The binder, an antibody Fv, covers a patch of a bacterial YheU family protein made up of a helix face, neighbouring strands and the loops around them. Greasy side chains there sit among charged ones and exposed backbone groups.

Target sequence: MDSIEIPVERMDRDTLNRVIEEFVSREGTDYGEIDYTLQEKVTQVRQQLESGLAVLIFDRETSTCNILPKN

Starting design: VH: QVQLQQSGAELARPGASVKLSCKASGYTSTLDLMNWVKQRTGQGLEWIGEILPDIDIVYYNEKFKGKATLTADKSSSTAYMQLSSLTSEDSAVYFCTRREIPFGPSKDKVFYWGQGTLVTVSA VL: QAVVTQESALTTSPGETVTLTCRSSTGAITENHRLNWVQEKPDHLFTGLIGGTSSRMPGVPARFSGSLIGDKAALTITGAQTEDEAIYFCALHLNGTDVFGGGTKLTVL

Structure prediction before any mutation:
């Protein structure tokens, strides 16, 4: 398969935070009543990635990435 | 605005090695994918390989395994390609390209080409 | 070994619409393929035109458009101009490798 799980522990922290910010910014911009700040959402996703509850996937076929829950 | 600056022309003898560089400037908010491409005079384009500098993972065109070695220095935003055991077949212009890796399958994909580096291998 | 095939040459005139095509030996080109269209002008000046099927790169004139037509990818120039005379390559990621077409030399007379 042309997909890999990116080992986030190898990534520079600033780069990882920017990737997470991009992901978070796409998900929730129009929800109107959201109480969480951007930084709070970023922290939640980073914790999920660091704990293994989520994974960062790179798909070489499409040249895209995504953050997905680990099942 | 992303710009790619490649190193200057190389003149080498058969059997030698050369190391080309490609320095990226400008920021993106996403992961980088850097590629190297070969263009011989009167020939088309050949993909050599790609590197994800943020995690140092490399993929090669099988044709170029053993010929090309891709590396990167994250702190200087520079990708490198070493060509070894040079022959006249290696005389070409070599390009680096840079892509952002966006989220999702339908996101616009932005990519940039370097100015090219001429490598001449003379007997 | 995967091959990407393009017309070797096409001729058009200023103001006309011309369509360049790109075909894969592995089967139909879809929205899921890593596809690029790039323009080469003298001397080795490469400019990205279309990323994916139809996404025009920043700064590329609106007369350039990308699409899928049947099993092929297409680059259409609507209202060609004399500065569009160039070589046009498509590239596809096929079986773990980026594969370039042979390029189409477009002449605008």
């Amino acid at each position: 398969m042309d997909s890999i799980e990116i080992p986030v522990e190898r990534m520079d922290r600033d780069t990882l935070n920017r990737v997470i910010e991009e992901f978070v910014s796409r998900e929730g911009t129009d929800y109107g009543e959201i109480d969480y700040t951007l930084q709070e959402k970023v922290t939640q996703v980073r914790q999920q990635l660091e704990s293994g509850l989520a994974v960062l996937i790179f798909d070489r076929e499409t040249s895209t990435c995504n953050i997905l829950p680990k099942n | 605005q992303v710009q790619l600056q490649q190193s200057g022309a190389e003149l080498a003898r058969p059997g030698a090695s050369v190391k080309l560089s490609c320095k990226a400037s400008g920021y993106t908010s996403t992961l980088d994918l850097m590629n190297w491409v070969k263009q011989r005079t009167g020939q088309g384009l050949e993909w050599i390989g790609e590197i994800l500098p943020d995690i140092d993972i490399v993929y090669y065109n099988e044709k170029f395994k053993g010929k090309a070695t891709l590396t990167a220095d994250k702190s200087s935003s520079t990708a490198y390609m070493q060509l070894s055991s040079l022959t006249s077949e290696d005389s070409a212009v070599y390009f680096c390209t840079r892509r952002e890796i966006p989220f999702g399958p339908s996101k616009d994909k932005v990519f940039y080409w370097g100015q090219g580096t001429l490598v001449t291998v003379s007997a | 070994q995967a091959v990407v095939t393009q017309e070797s040459a096409l001729t058009t005139s200023p103001g006309e619409t011309v369509t360049l095509t790109c075909r894969s030996s592995t089967g139909a080109i879809t929205e899921n393929h890593r596809l690029n269209w790039v323009q080469e002008k003298p001397d080795h000046l490469f400019t990205g035109l279309i990323g994916g099927t139809s996404s025009r790169m920043p700064g590329v004139p609106a007369r350039f458009s990308g699409s899928l037509i049947g099993d092929k990818a297409a680059l259409t120039i609507t209202g060609a101009q004399t500065e569009d005379e160039a070589i046009y390559f498509c590239a596809l990621h096929l079986n773990g490798t980026d594969v370039f077409g042979g390029g189409t030399k477009l002449t605008v007379l």

Numbering runs sequentially along each chain, not by an antibody scheme. Nothing here is measured; every structure and effect is a prediction.

## Heavy-chain p.Leu33Ile

Heavy-chain Leu33, in CDR-H1, rests against target Phe58. Predicted affinity for the p.Leu33Ile mutant goes down. Isoleucine still meets Phe58, but light-chain His93 loses its hydrogen bond to target Asp2. Branching closer to the backbone may shift how the binder sits. The starting design remains the current lead.

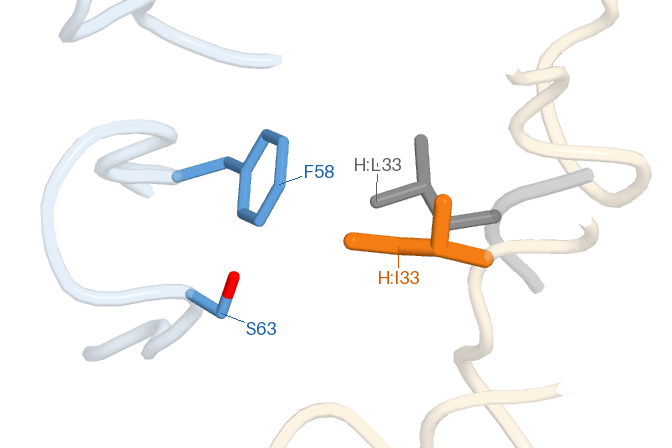
Heavy-chain p.Leu33Ile beside target Phe58 and Ser63, with the old side chain gray, the new one orange and target residues blue. The close-ups each come from a single predicted structure, whose polar contacts are dashed; a bond that most other predictions lack is treated as absent in the text.

## Heavy-chain p.Asp54Asn and p.Pro102Arg

Asp54, in CDR-H2, grazes target Arg10, Met11 and Thr15. Pro102, in CDR-H3, lies against target Thr64 and shares a backbone hydrogen bond with Cys65. With both mutations, the binder is expected to bind about as tightly. Asn54 stays peripheral, while Arg102 keeps the backbone bond and trades the Thr64 contact for a salt bridge to target Glu22. Gains and losses may cancel, and neither mutation is kept.

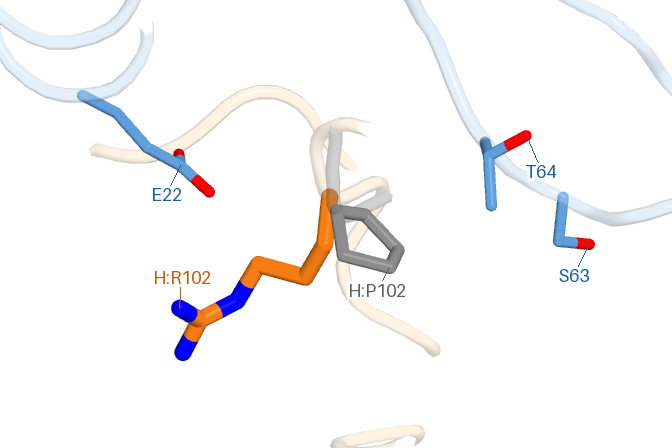
Heavy-chain p.Pro102Arg with target Glu22, Ser63 and Thr64.

## Heavy-chain p.Lys107Leu

Lys107, in CDR-H3, makes no lasting contact with the target. Checked in silico, p.Lys107Leu looks like a wash. Leucine finds no partner either, which probably explains the indifference, although heavy-chain Thr30 now touches target Glu22. The current lead stands.

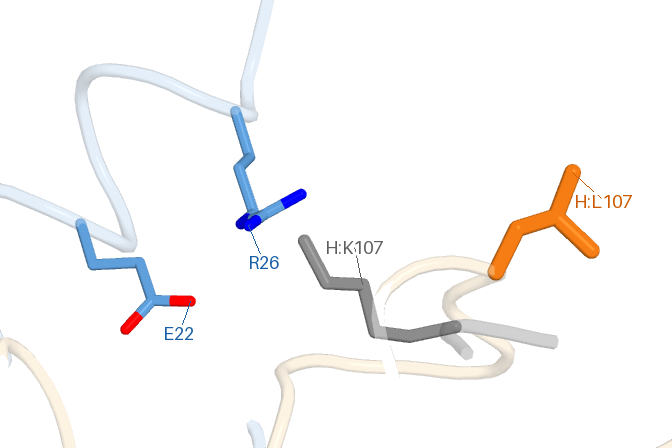
Heavy-chain p.Lys107Leu with target Glu22 and Arg26.

## Light-chain p.Arg34Tyr

Arg34, in CDR-L1, hydrogen-bonds to target Ser63 and the backbone of Arg60 and Glu61, with its charge close to that of Arg60. Upon p.Arg34Tyr, the complex is predicted to form about as readily. Tyrosine only brushes target Thr62, but light-chain His93 takes over bonds to Arg60 and Ser63. That substitution, plus relief of charge repulsion, may offset the losses. Arginine stays.

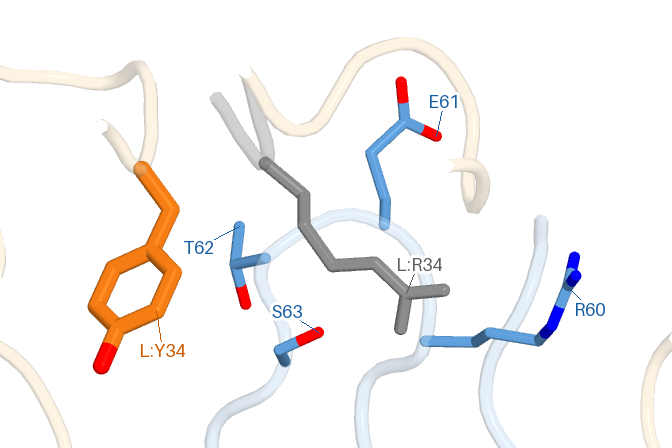
Light-chain p.Arg34Tyr with target Arg60, Glu61, Thr62 and Ser63.

## Heavy-chain p.Ser29Tyr

Ser29, in CDR-H1, only skims target Arg18. Predicted affinity for the p.Ser29Tyr mutant stays about the same. The ring reaches target Glu22, but leaning on a charged helix residue probably buries little greasy surface. The mutation is dropped.

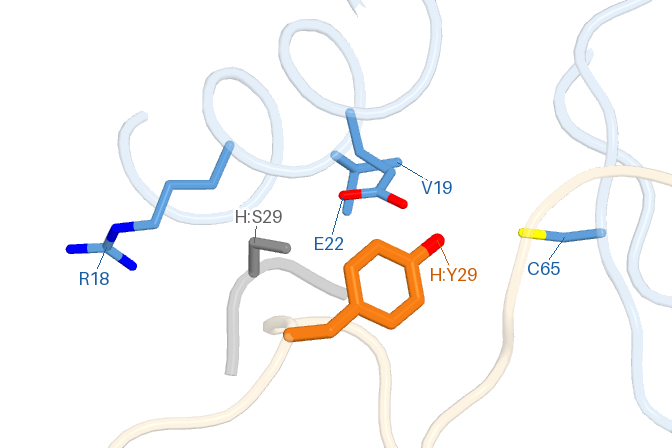
Heavy-chain p.Ser29Tyr with target Arg18, Val19, Glu22 and Cys65.

## Heavy-chain p.Ile101Arg

Ile101, in CDR-H3, nestles among target Phe58, Thr64 and Cys65. With p.Ile101Arg, the binder is expected to bind far less tightly. The mutant cannot be placed reliably on the target, so its contacts are unknown. A long, charged side chain probably suits this largely nonpolar spot poorly. Isoleucine stays.

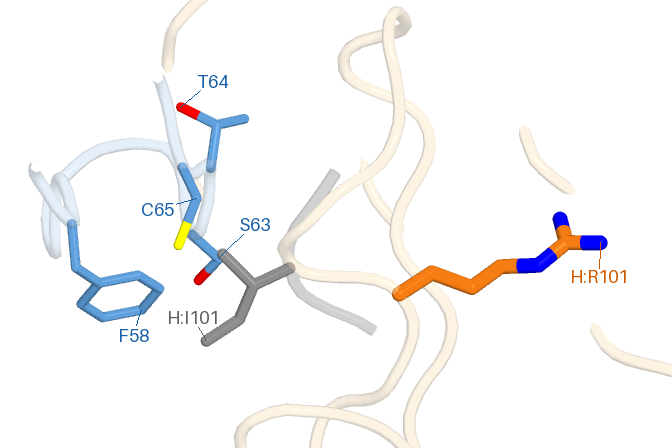
Heavy-chain p.Ile101Arg with target Phe58, Ser63, Thr64 and Cys65.

## Heavy-chain p.Tyr59Arg

Tyr59, in CDR-H2, lies against target Arg60. Checked in silico, p.Tyr59Arg looks like a binder downgrade. The new arginine forms a salt bridge with target Asp2 but also sits against Arg60. Repulsion and the loss of the aromatic ring plausibly outweigh the bridge. The current lead is unchanged.

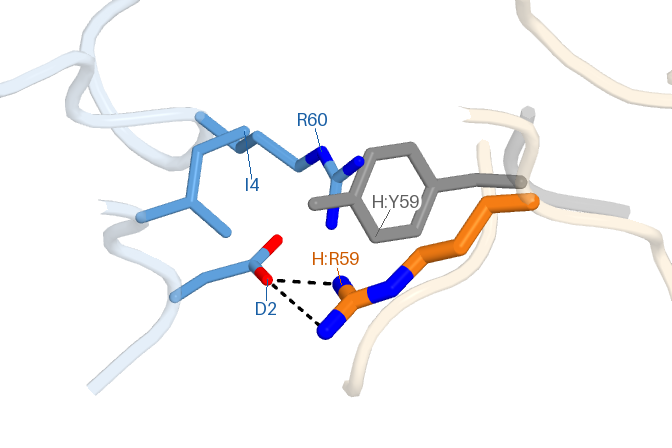
Heavy-chain p.Tyr59Arg with target Asp2, Ile4 and Arg60.

## Heavy-chain p.Leu33Pro and p.Phe103Ser

Leu33 touches target Phe58, while Phe103, in CDR-H3, spans target Val19, Glu22, Phe23 and Cys65 through Ile67. Upon this double mutation, the complex is predicted to form less readily. Pro33 still meets Phe58, but Ser103 touches only target Arg18, and heavy-chain Ile101 leaves Thr64 and Cys65. Removing the ring between helix and strand is a likely cost, though proline may contribute too. Both are dropped.

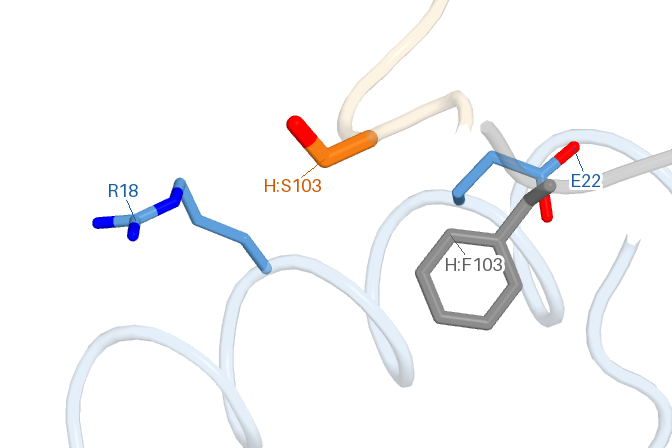
Heavy-chain p.Phe103Ser with target Arg18 and Glu22, the old binder laid onto the new pose.

## Heavy-chain p.Asp54Glu

Asp54 sits just at the edge of target Arg10, Met11 and Thr15. Predicted affinity for the p.Asp54Glu mutant goes up. Glutamate settles against Met11 and Thr15 and hydrogen-bonds to the backbone of target Asp12, despite their like charges. Heavy-chain Ile55 also gains contact with Arg10. The extra methylene seems to supply reach that aspartate and asparagine lack. This mutant becomes the current lead.

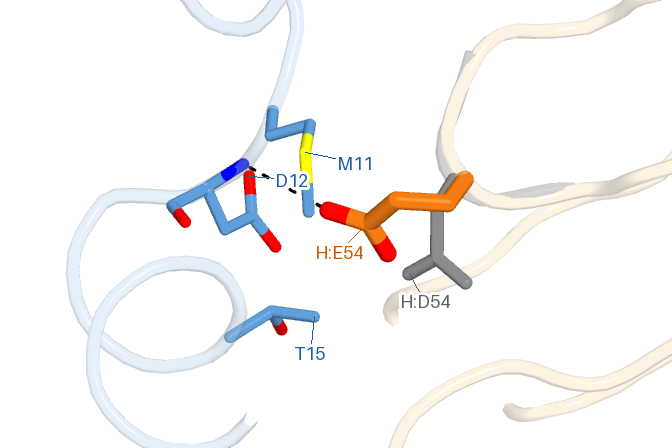
Heavy-chain p.Asp54Glu with target Met11, Asp12 and Thr15.

## Heavy-chain p.Leu31Ile and p.Ile55Tyr

Leu31, in CDR-H1, contacts target Val19, and Ile55, in CDR-H2, covers target Ile6, Pro7 and Arg10. With this pair, the binder is expected to bind much less tightly. No dependable arrangement of the complex emerges. Altered branching at 31 or extra bulk at 55 could spoil a close fit, but their effects cannot be separated. Neither is kept.

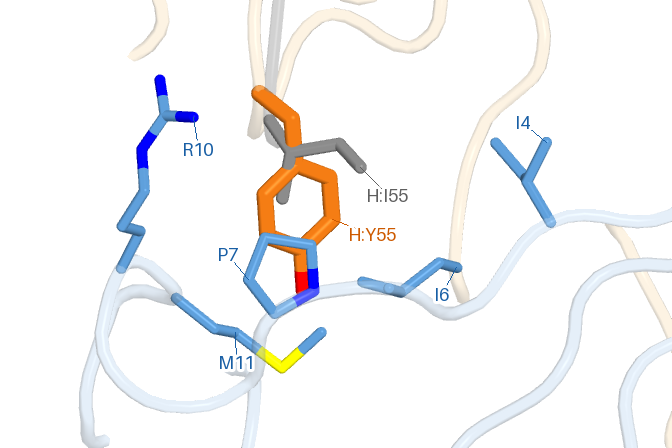
Heavy-chain p.Ile55Tyr with target Ile4, Ile6, Pro7, Arg10 and Met11.

## Heavy-chain p.Thr30Pro and light-chain p.Thr30Arg

In the current lead, heavy-chain Thr30 (CDR-H1) meets target Arg18, Val19 and Glu22, while light-chain Thr30 (CDR-L1) has no stable partner. Checked in silico, the pair looks like a binder upgrade. Proline keeps Arg18 and Val19, the backbone of heavy-chain Thr28 now bonds to Arg18, and light-chain Arg34 gains contact with target Thr62. Light-chain Arg30 stays unengaged. Proline may steady its loop against the helix, but neither mutation is tested alone. Both enter the current lead.

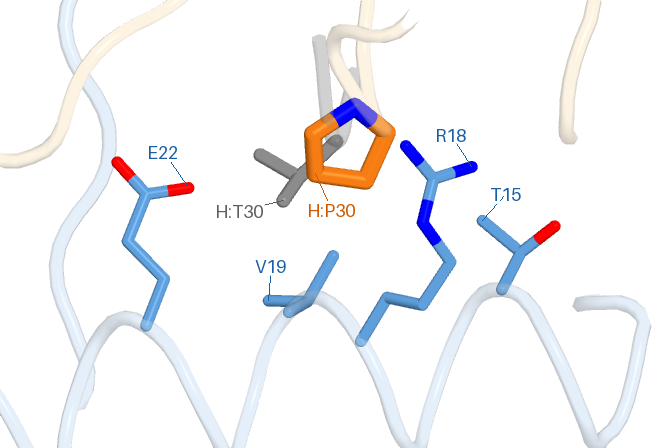
Heavy-chain p.Thr30Pro with target Thr15, Arg18, Val19 and Glu22.

## Heavy-chain p.Glu100Pro and light-chain p.His33Gln

Heavy-chain Glu100 (CDR-H3) grazes target Ser63, and light-chain His33 (CDR-L1) grazes target Glu61. Upon these mutations, the complex is predicted to form about as readily. Both replacements remain marginal to the interface, which may be why little changes, although light-chain Arg34 loses contact with target Thr62. The current lead holds.

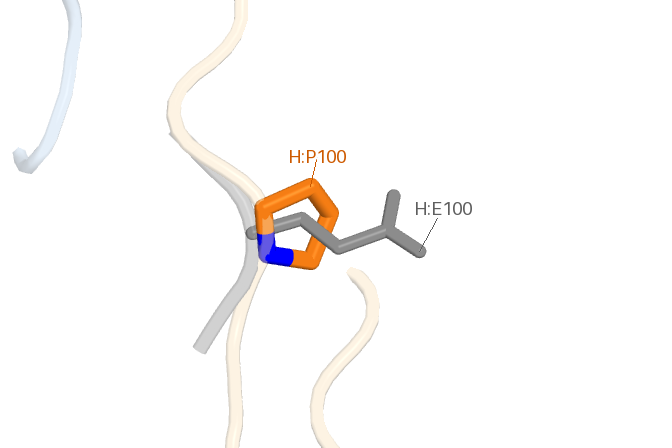
Heavy-chain p.Glu100Pro, with no target residue near enough to draw.

## Heavy-chain p.Leu31Arg and p.Ile55Phe

Leu31 rests on target Val19, and Ile55 on target Ile6, Pro7 and Arg10. Predicted affinity for this double mutant goes down sharply. Arg31 leaves Val19, touching target Cys65 and forming a salt bridge with Glu22. Phe55 keeps Ile6 and reaches target Met11 but loses Pro7 and Arg10. Heavy-chain Glu54 loses Met11, and the bond from heavy-chain Thr28 to target Arg18 disappears. The larger residues seem to disturb the surrounding fit, though either could be responsible. Both are dropped.

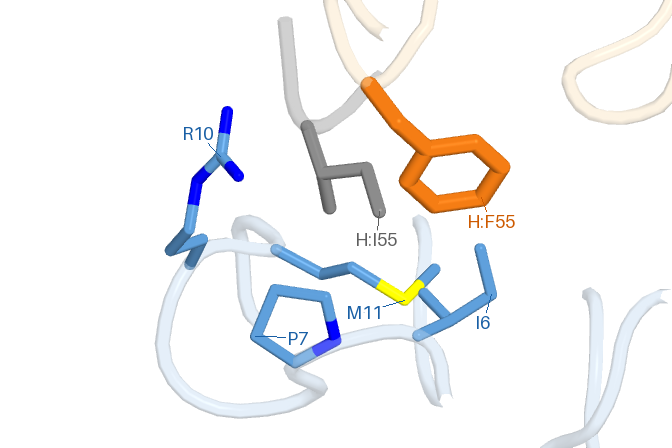
Heavy-chain p.Ile55Phe with target Ile6, Pro7, Arg10 and Met11.

## Heavy-chain p.Glu100Met and p.Pro102Leu

Glu100 skims target Ser63, and Pro102 shares a backbone hydrogen bond with target Cys65. With both mutations, the binder is expected to bind less tightly. Met100 is just as peripheral and Leu102 keeps the bond, so the contacts do not explain the decline. The current lead is retained.

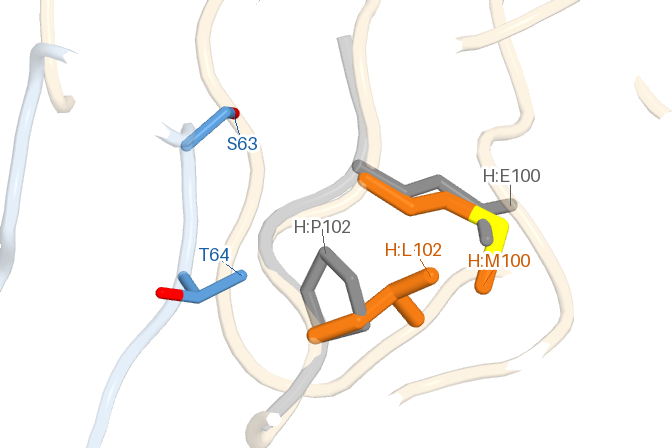
Heavy-chain p.Pro102Leu and p.Glu100Met with target Ser63 and Thr64.

## Light-chain p.His33Gln

His33 lies at the fringe of target Glu61. Checked in silico on its own, p.His33Gln looks like a wash. Glutamine is equally peripheral, and light-chain Arg34 again loses target Thr62, suggesting that this contact matters little. Histidine stays.

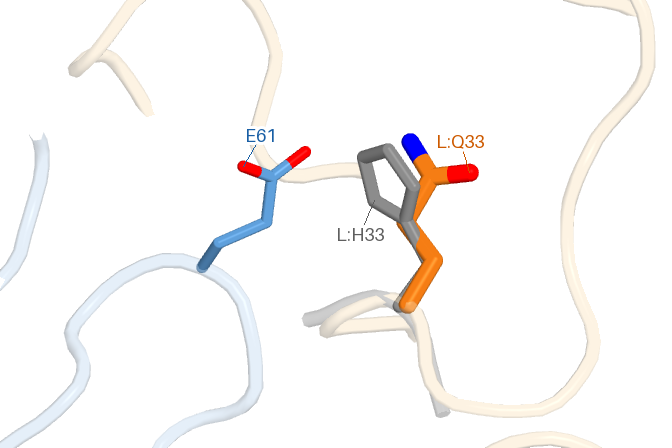
Light-chain p.His33Gln with target Glu61.

## The resulting design

The best design overall carries heavy-chain p.Thr30Pro and p.Asp54Glu with light-chain p.Thr30Arg. It is predicted to bind far better than the start, with moderate confidence in the modelled interface.

Final design: VH: QVQLQQSGAELARPGASVKLSCKASGYTSPLDLMNWVKQRTGQGLEWIGEILPEIDIVYYNEKFKGKATLTADKSSSTAYMQLSSLTSEDSAVYFCTRREIPFGPSKDKVFYWGQGTLVTVSA VL: QAVVTQESALTTSPGETVTLTCRSSTGAIRENHRLNWVQEKPDHLFTGLIGGTSSRMPGVPARFSGSLIGDKAALTITGAQTEDEAIYFCALHLNGTDVFGGGTKLTVL

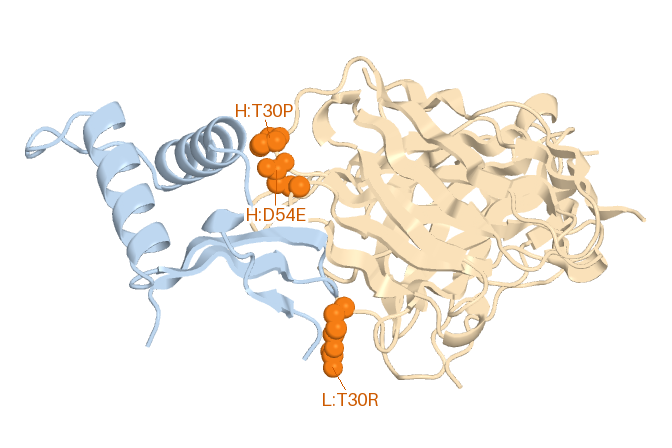
The whole final complex, with the target pale blue, the binder pale orange and side chains that differ from the start as orange spheres.

## What this target wants

The predictions favor a nonpolar centre. Heavy-chain Leu33 and Ile101 meet target Phe58, Phe103 spans helix and strand, and the backbone of heavy-chain residues 102 and 104 pairs with target Cys65. Heavy-chain Leu31 on target Val19 and Ile55 on target Ile6 and Pro7 are best left aliphatic and unchanged, although the evidence for these, as for Phe103, comes only from double mutants.

At the rim, they favor glutamate at heavy-chain 54, long enough to reach the backbone of target Asp12, and heavy-chain proline 30 together with light-chain arginine 30. Target Arg60 is well served by heavy-chain Tyr59 and a salt bridge from heavy-chain Glu50.

They disfavor arginine at heavy-chain 59 or 101 and isoleucine at heavy-chain 33. A new salt bridge is no assurance of improvement: none of the mutants that introduce an arginine bridging to target Asp2 or Glu22 is predicted to bind more tightly.